# Designing a minibinder against Nup85

The target is the nuclear pore complex protein Nup85 from Pentapetalae, possibly just one domain of it: MYRLLGVYHWKHGRKGLGVFWLQQARDEFLLNKIARHLFDSVGKSISSESFKQWEGLIELLGSESKPAGSLEFLHKYRDFKKSLQQACDKKTLDAARHAADSLMSLMKNPSTPQRFWLPLLYDSLTLLSWPGRPLLNVSQTNLLLNKLQELSMASVRPGFVATDLPAEALNSVRLALATNLGRAILEEQ

The starting design is a 65-residue minibinder: MSREYTEEQRRALRALKDFVISAASGNPEEVRRFFASVDPRSLEGRVLRKLARNNPVLREFVEEV

The site is mostly helical and includes target residues Asn142, Leu145 and Asn146 and the stretch from Asn171 to Glu188. Below, residues numbered up to 65 belong to the binder and higher numbers to the target. All structures and outcomes here are model predictions, untested by experiment.

## 1. What do I21M and K50R do to the starting design?

Ile21 lies in helix 1 and Lys50 in helix 3. Neither has defined contacts, because the starting design cannot be placed reliably on the target.

The modelled interface improves, and this variant becomes the current lead. Met21 rests against Arg174 and Leu175, while Arg50 lies along Ile185 and forms a salt bridge with Glu188. These long side chains may anchor both helices, though their contributions cannot be separated.

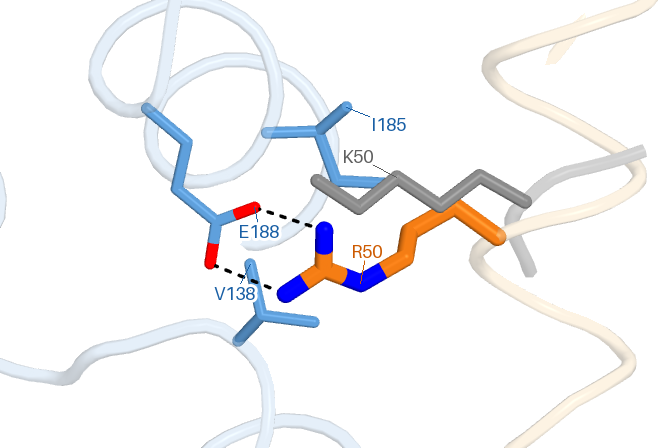
K50R near target Val138, Ile185 and Glu188, with the old side chain gray, the new one orange and target residues blue. The close-ups each come from a single predicted structure, whose polar contacts are dashed; the text follows the consensus of the predictions, so the two can differ.

## 2. How does N54S fare?

Asn54, in helix 3, makes a backbone hydrogen bond to Asn146.

The variant is predicted to bind more tightly and takes the lead. Ser54 bonds to Asn142 instead, through both backbone and side chain. Its short hydroxyl side chain probably fits this polar spot better.

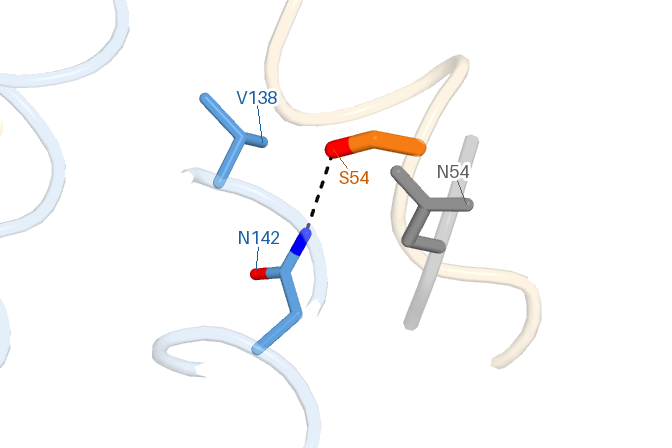
N54S beside target Val138 and Asn142.

## 3. What follows from V47L and R50H?

Both helix 3 residues touch Ile185, and Arg50 also pairs with Glu188.

The variant scores below the current lead. Leu47 reaches Leu186 as well, but His50 lacks the salt bridge, Leu16 leaves Ala178 and Gly182, and Leu43 leaves Leu186. The larger leucine may be nudging its neighbors off the target.

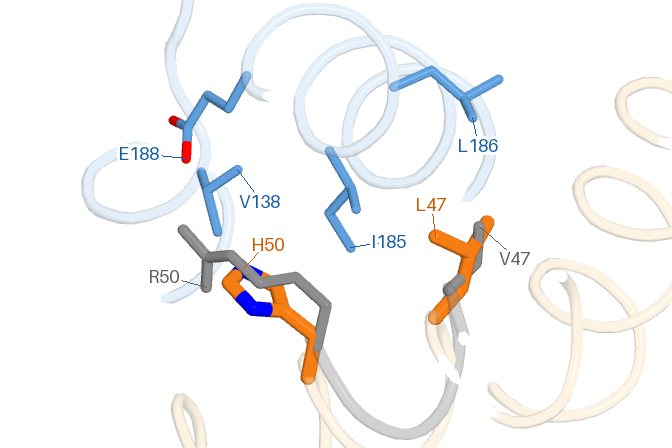
R50H and V47L with target Val138, Ile185, Leu186 and Glu188.

## 4. What about Y5N with Q9A?

Tyr5, in the opening loop, hydrogen-bonds to Arg183. Both it and Gln9, in helix 1, lean on Leu186.

The modelled interface deteriorates sharply, leaving no reliable placement. Shortening both side chains probably uncovers Leu186 and forfeits the bond to Arg183.

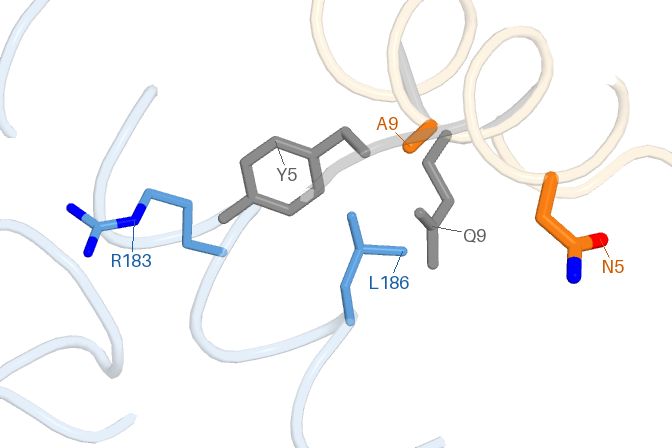
Y5N and Q9A, laid onto the earlier pose, near target Arg183 and Leu186.

## 5. And Y5N with K17P?

Tyr5 contacts Arg183 and Leu186, while Lys17, in helix 1, lies against Leu175 and Thr179.

The calculation strongly disfavors the pair and finds no convincing pose. Proline lacks the backbone NH that a helix relies on and may distort helix 1, although losing the tyrosine could be enough.

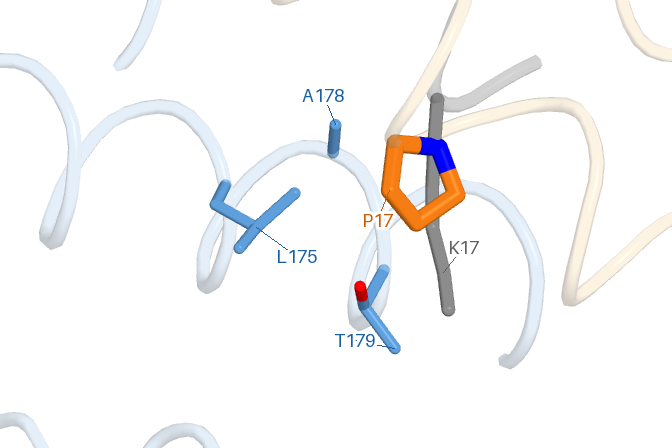
K17P near target Leu175, Ala178 and Thr179.

## 6. How do E4A, L43N and V47G play out?

Glu4, in the opening loop, has no lasting target contact. In helix 3, Leu43 meets Leu186 and Val47 meets Ile185.

This variant scores far below the current lead, and its position becomes uncertain. Polar asparagine and helix-loosening glycine probably strip helix 3 of much of its hydrophobic hold.

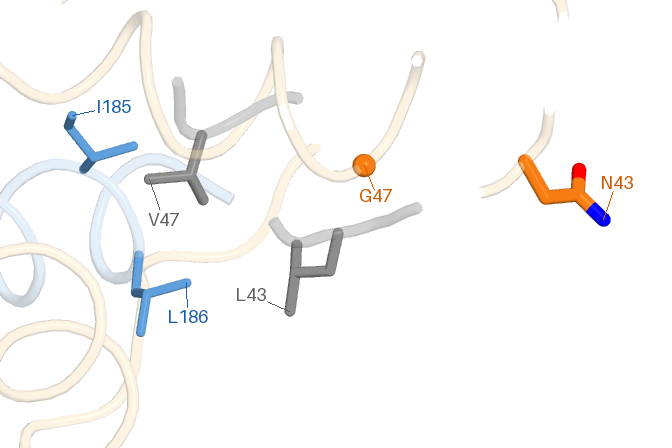
V47G and L43N, laid onto the earlier pose, near target Ile185 and Leu186.

## 7. What happens with L16I, M21Q and R50K?

Leu16, in helix 1, covers Ala178, Leu181 and Gly182. Met21 contacts Arg174 and Leu175, and Arg50 contacts Ile185 and Glu188.

Binding is predicted to be weaker. Ile16 keeps only Gly182, Gln21 just grazes its partners, and Lys50 retains the salt bridge but loses Ile185. Leu43 also leaves Leu186. These conservative-looking swaps seem to thin the packing in several places.

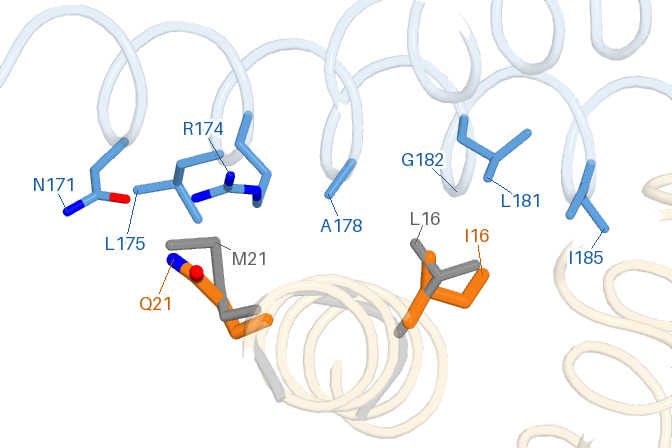
L16I and M21Q with target Asn171, Arg174, Leu175, Ala178, Leu181, Gly182 and Ile185.

## 8. Where do L13D, R50K and V57T lead?

Leu13, in helix 1, sits against Gly182, Arg183 and Leu186. Arg50 engages Ile185 and Glu188, and loop residue Val57 brushes Asn146.

The combination is computed to be unfavorable. The binder shifts, with Asp13 forming a salt bridge to Arg183, Lys50 keeping only Ile185 and Thr57 skimming Gln149. Tyr5 loses its hydrogen bond, Leu16 loses Ala178 and Leu181, and Lys17 approaches the like-charged Arg183. The new ion pair apparently cannot repay these costs.

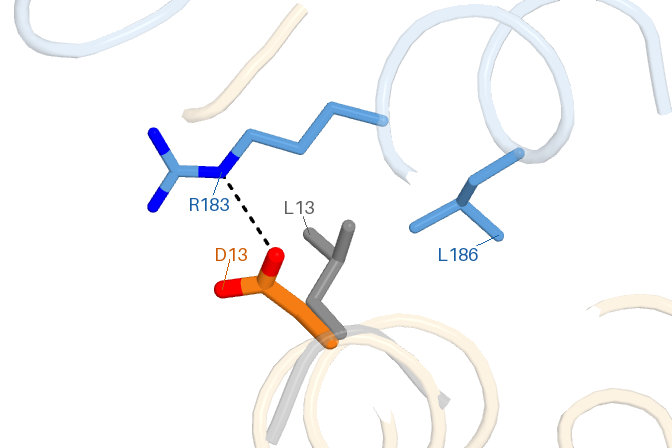
L13D near target Arg183 and Leu186, with the old binder laid onto the new pose.

## 9. What is the effect of L16G and V47Y?

Leu16 spans Ala178, Leu181 and Gly182, while Val47 touches Ile185.

The modelled interface deteriorates. Tyr47 reaches Gly182, Ile185 and Leu186 and hydrogen-bonds to the Gly182 backbone. However, Gly16 makes no lasting contact, Val20 leaves Arg174, and Leu43 leaves Leu186. A ring arriving from helix 3 seems a poor substitute for leucine on helix 1.

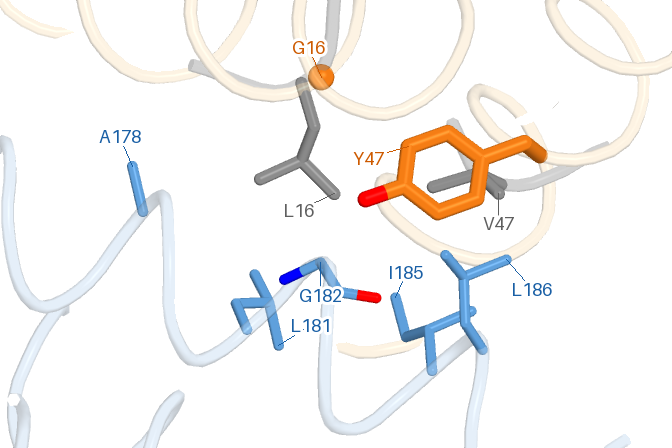
V47Y and L16G with target Ala178, Leu181, Gly182, Ile185 and Leu186.

## 10. How are E4R, L13W and N55F received?

Glu4 has no stable partner, Leu13 contacts Gly182, Arg183 and Leu186, and loop residue Asn55 hydrogen-bonds to Asn146.

The calculation disfavors this variant. Arg4 stays unengaged, Trp13 keeps only Leu186, and Phe55 settles on Leu145 and Ala178. The binder moves, detaching Tyr5 from both partners and Leu16 from Ala178. The two rings may be too bulky for the earlier fit.

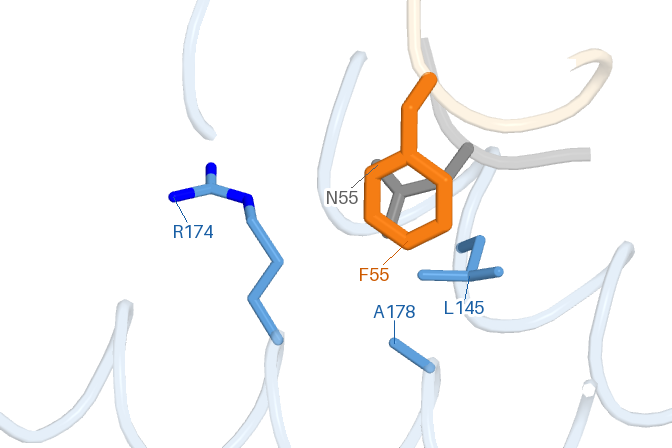
N55F near target Leu145, Arg174 and Ala178, with the old binder laid onto the new pose.

## 11. What comes of Y5E and M21S?

Tyr5 holds Arg183 and Leu186 at one end of the site, and Met21 holds Arg174 and Leu175 at the other.

Predicted binding is much weaker, with no dependable pose. Glutamate could in principle pair with Arg183, but removing nonpolar surface at both ends probably matters more.

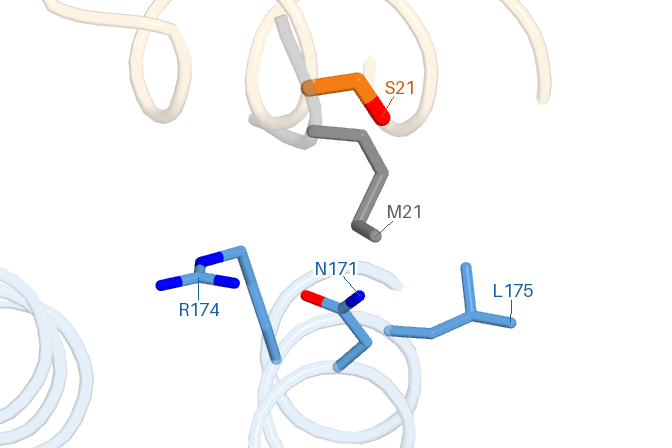
M21S, laid onto the earlier pose, near target Asn171, Arg174 and Leu175.

## 12. How do Q9E, M21Q and L43A compare?

Gln9 and Leu43 both touch Leu186, and Met21 lies on Arg174 and Leu175.

The variant scores below the current lead. Glu9 still meets Leu186, and Gln21 keeps Leu175 while trading Arg174 for a hydrogen bond to Asn171. Ala43 falls short of the target. Lost hydrophobic contact is a plausible cause.

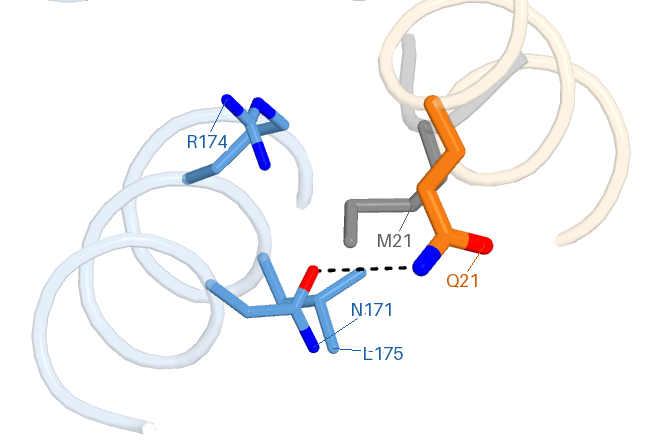
M21Q with target Asn171, Arg174 and Leu175.

## 13. What do Y5K, L13A and L16F bring?

Together, Tyr5, Leu13 and Leu16 cover Ala178, Leu181, Gly182, Arg183 and Leu186.

The set is computed to be highly unfavorable, and the binder no longer docks reliably. Lysine may repel Arg183, alanine may leave a gap, and phenylalanine may crowd the target helix.

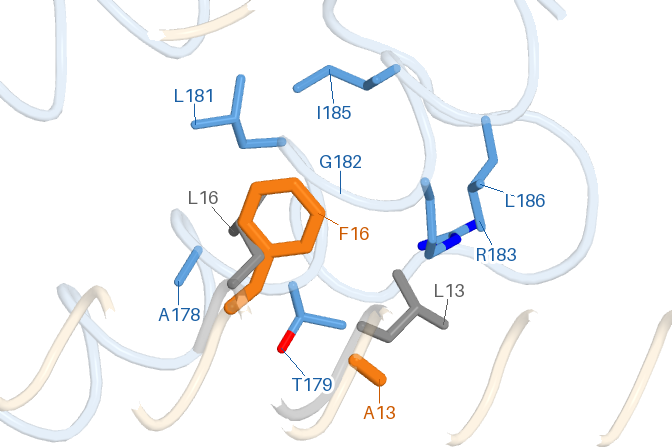
L16F and L13A, laid onto the earlier pose, along the target helix from Ala178 to Leu186.

## 14. What results from K17Q, N27D and V57L?

Lys17 contacts Leu175 and Thr179. In the loops, Asn27 has no regular partner and Val57 only brushes Asn146.

The calculation favors this variant, which becomes the current lead. Gln17 keeps Leu175 and hydrogen-bonds to Thr179, Leu57 makes fuller contact with Asn146, and Asp27 stays free. Either added interaction could help, as could removing a positive charge near the target's arginines.

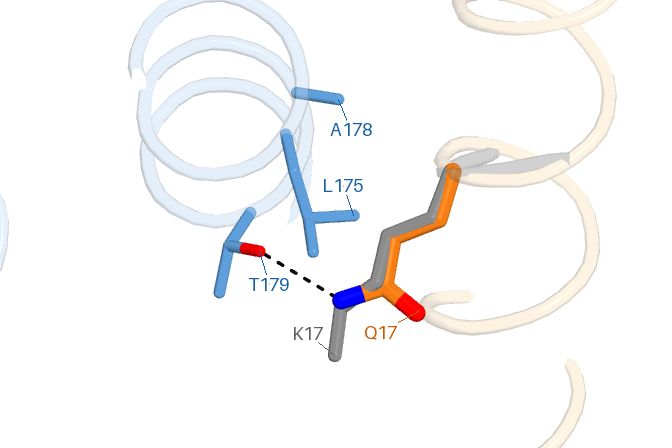
K17Q with target Leu175, Ala178 and Thr179.

## 15. What about V20D and V47A?

Val20, in helix 1, nestles among Leu145, Arg174 and Ala178. Val47 rests on Ile185.

The modelled interface deteriorates severely, and no clear pose remains. Despite the nearby arginine, aspartate is probably costly to bury in this largely nonpolar spot, and alanine offers Ile185 less surface.

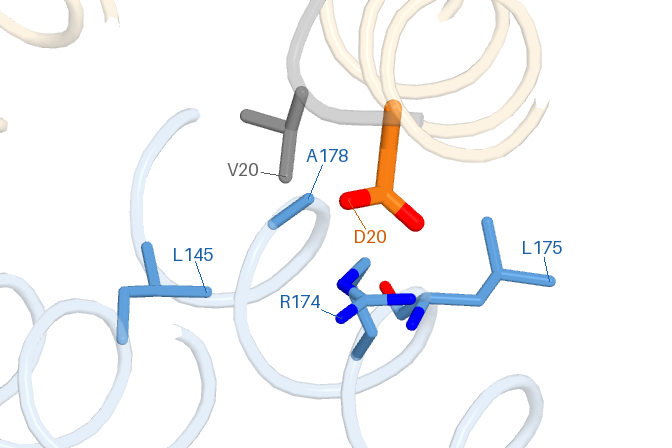
V20D near target Leu145, Arg174, Leu175 and Ala178.

## 16. Do M1S and D18R make a difference?

Neither Met1, at the chain's start, nor Asp18, in helix 1, touches the target consistently.

The variant scores above the current lead and replaces it. Ser1 and Arg18 make no lasting contacts either, so the interface does not explain the gain.

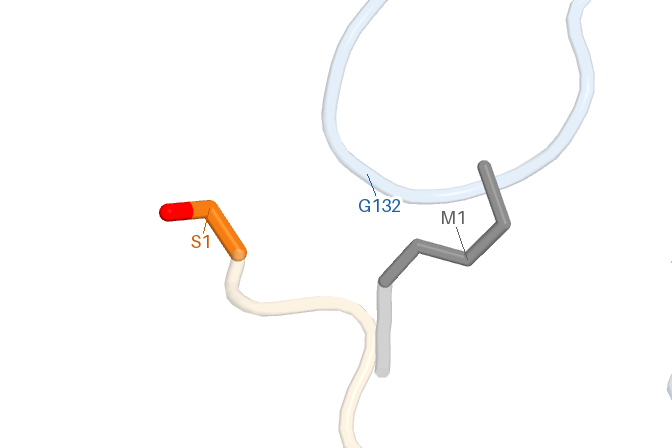
M1S and target Gly132, with the old binder laid onto the new pose.

## 17. How do A24S and R50H turn out?

Ala24, in helix 1, touches Arg174. Arg50 lies on Ile185 and pairs with Glu188.

The variant scores about level with the current lead, which stays. Ser24 adds a hydrogen bond to Arg174, while His50 touches both former partners and hydrogen-bonds to Glu188. These bonds may offset the lost salt bridge, and they suggest that histidine alone need not explain the decline in variant 3.

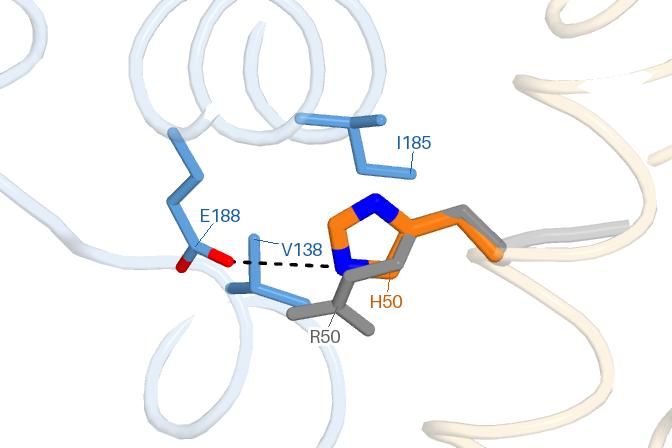
R50H with target Val138, Ile185 and Glu188.

## The final design

Variant 16 is the best overall, carrying M1S, K17Q, D18R, I21M, N27D, K50R, N54S and V57L. It scores far above the start, with a confidently predicted interface.

Its sequence is: SSREYTEEQRRALRALQRFVMSAASGDPEEVRRFFASVDPRSLEGRVLRRLARSNPLLREFVEEV

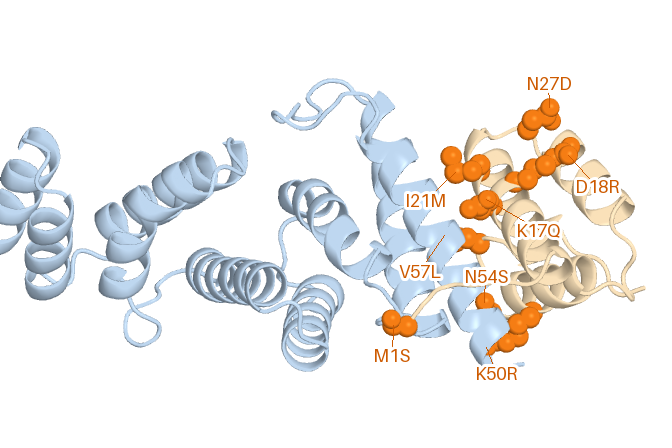
The final complex, with the target pale blue, the binder pale orange and side chains that differ from the start as orange spheres.

## What does this target want from a binder?

The predictions favor close nonpolar packing along the target helix from Arg174 to Leu186. Binder Leu13 and Leu16 flank Gly182, Val20 sits by Leu145 and Ala178, and Met21 covers Arg174 and Leu175. From helix 3, Leu43, Val47 and Leu51 meet Leu186, Ile185 and Leu181, respectively. Tyr5 and Gln9 also cover Leu186, and every variant lacking the tyrosine loses its pose, although each carries other mutations too.

Around this core, the favored designs make polar contacts: Tyr5 to Arg183, Gln17 to Thr179, Ser54 to Asn142, Asn55 to Asn142 and Asn146, and Arg50 to Glu188. Histidine at 50 appears tolerable alongside Ser24.

The calculations argue against charged residues at 5, 13 or 20, proline or glycine in the contacting helices, shrinking the hydrophobic side chains, and large rings at 13, 16, 47 or 55. These cautions are inferred from combined mutations, but a new hydrogen bond or salt bridge repeatedly fails to make up for lost packing.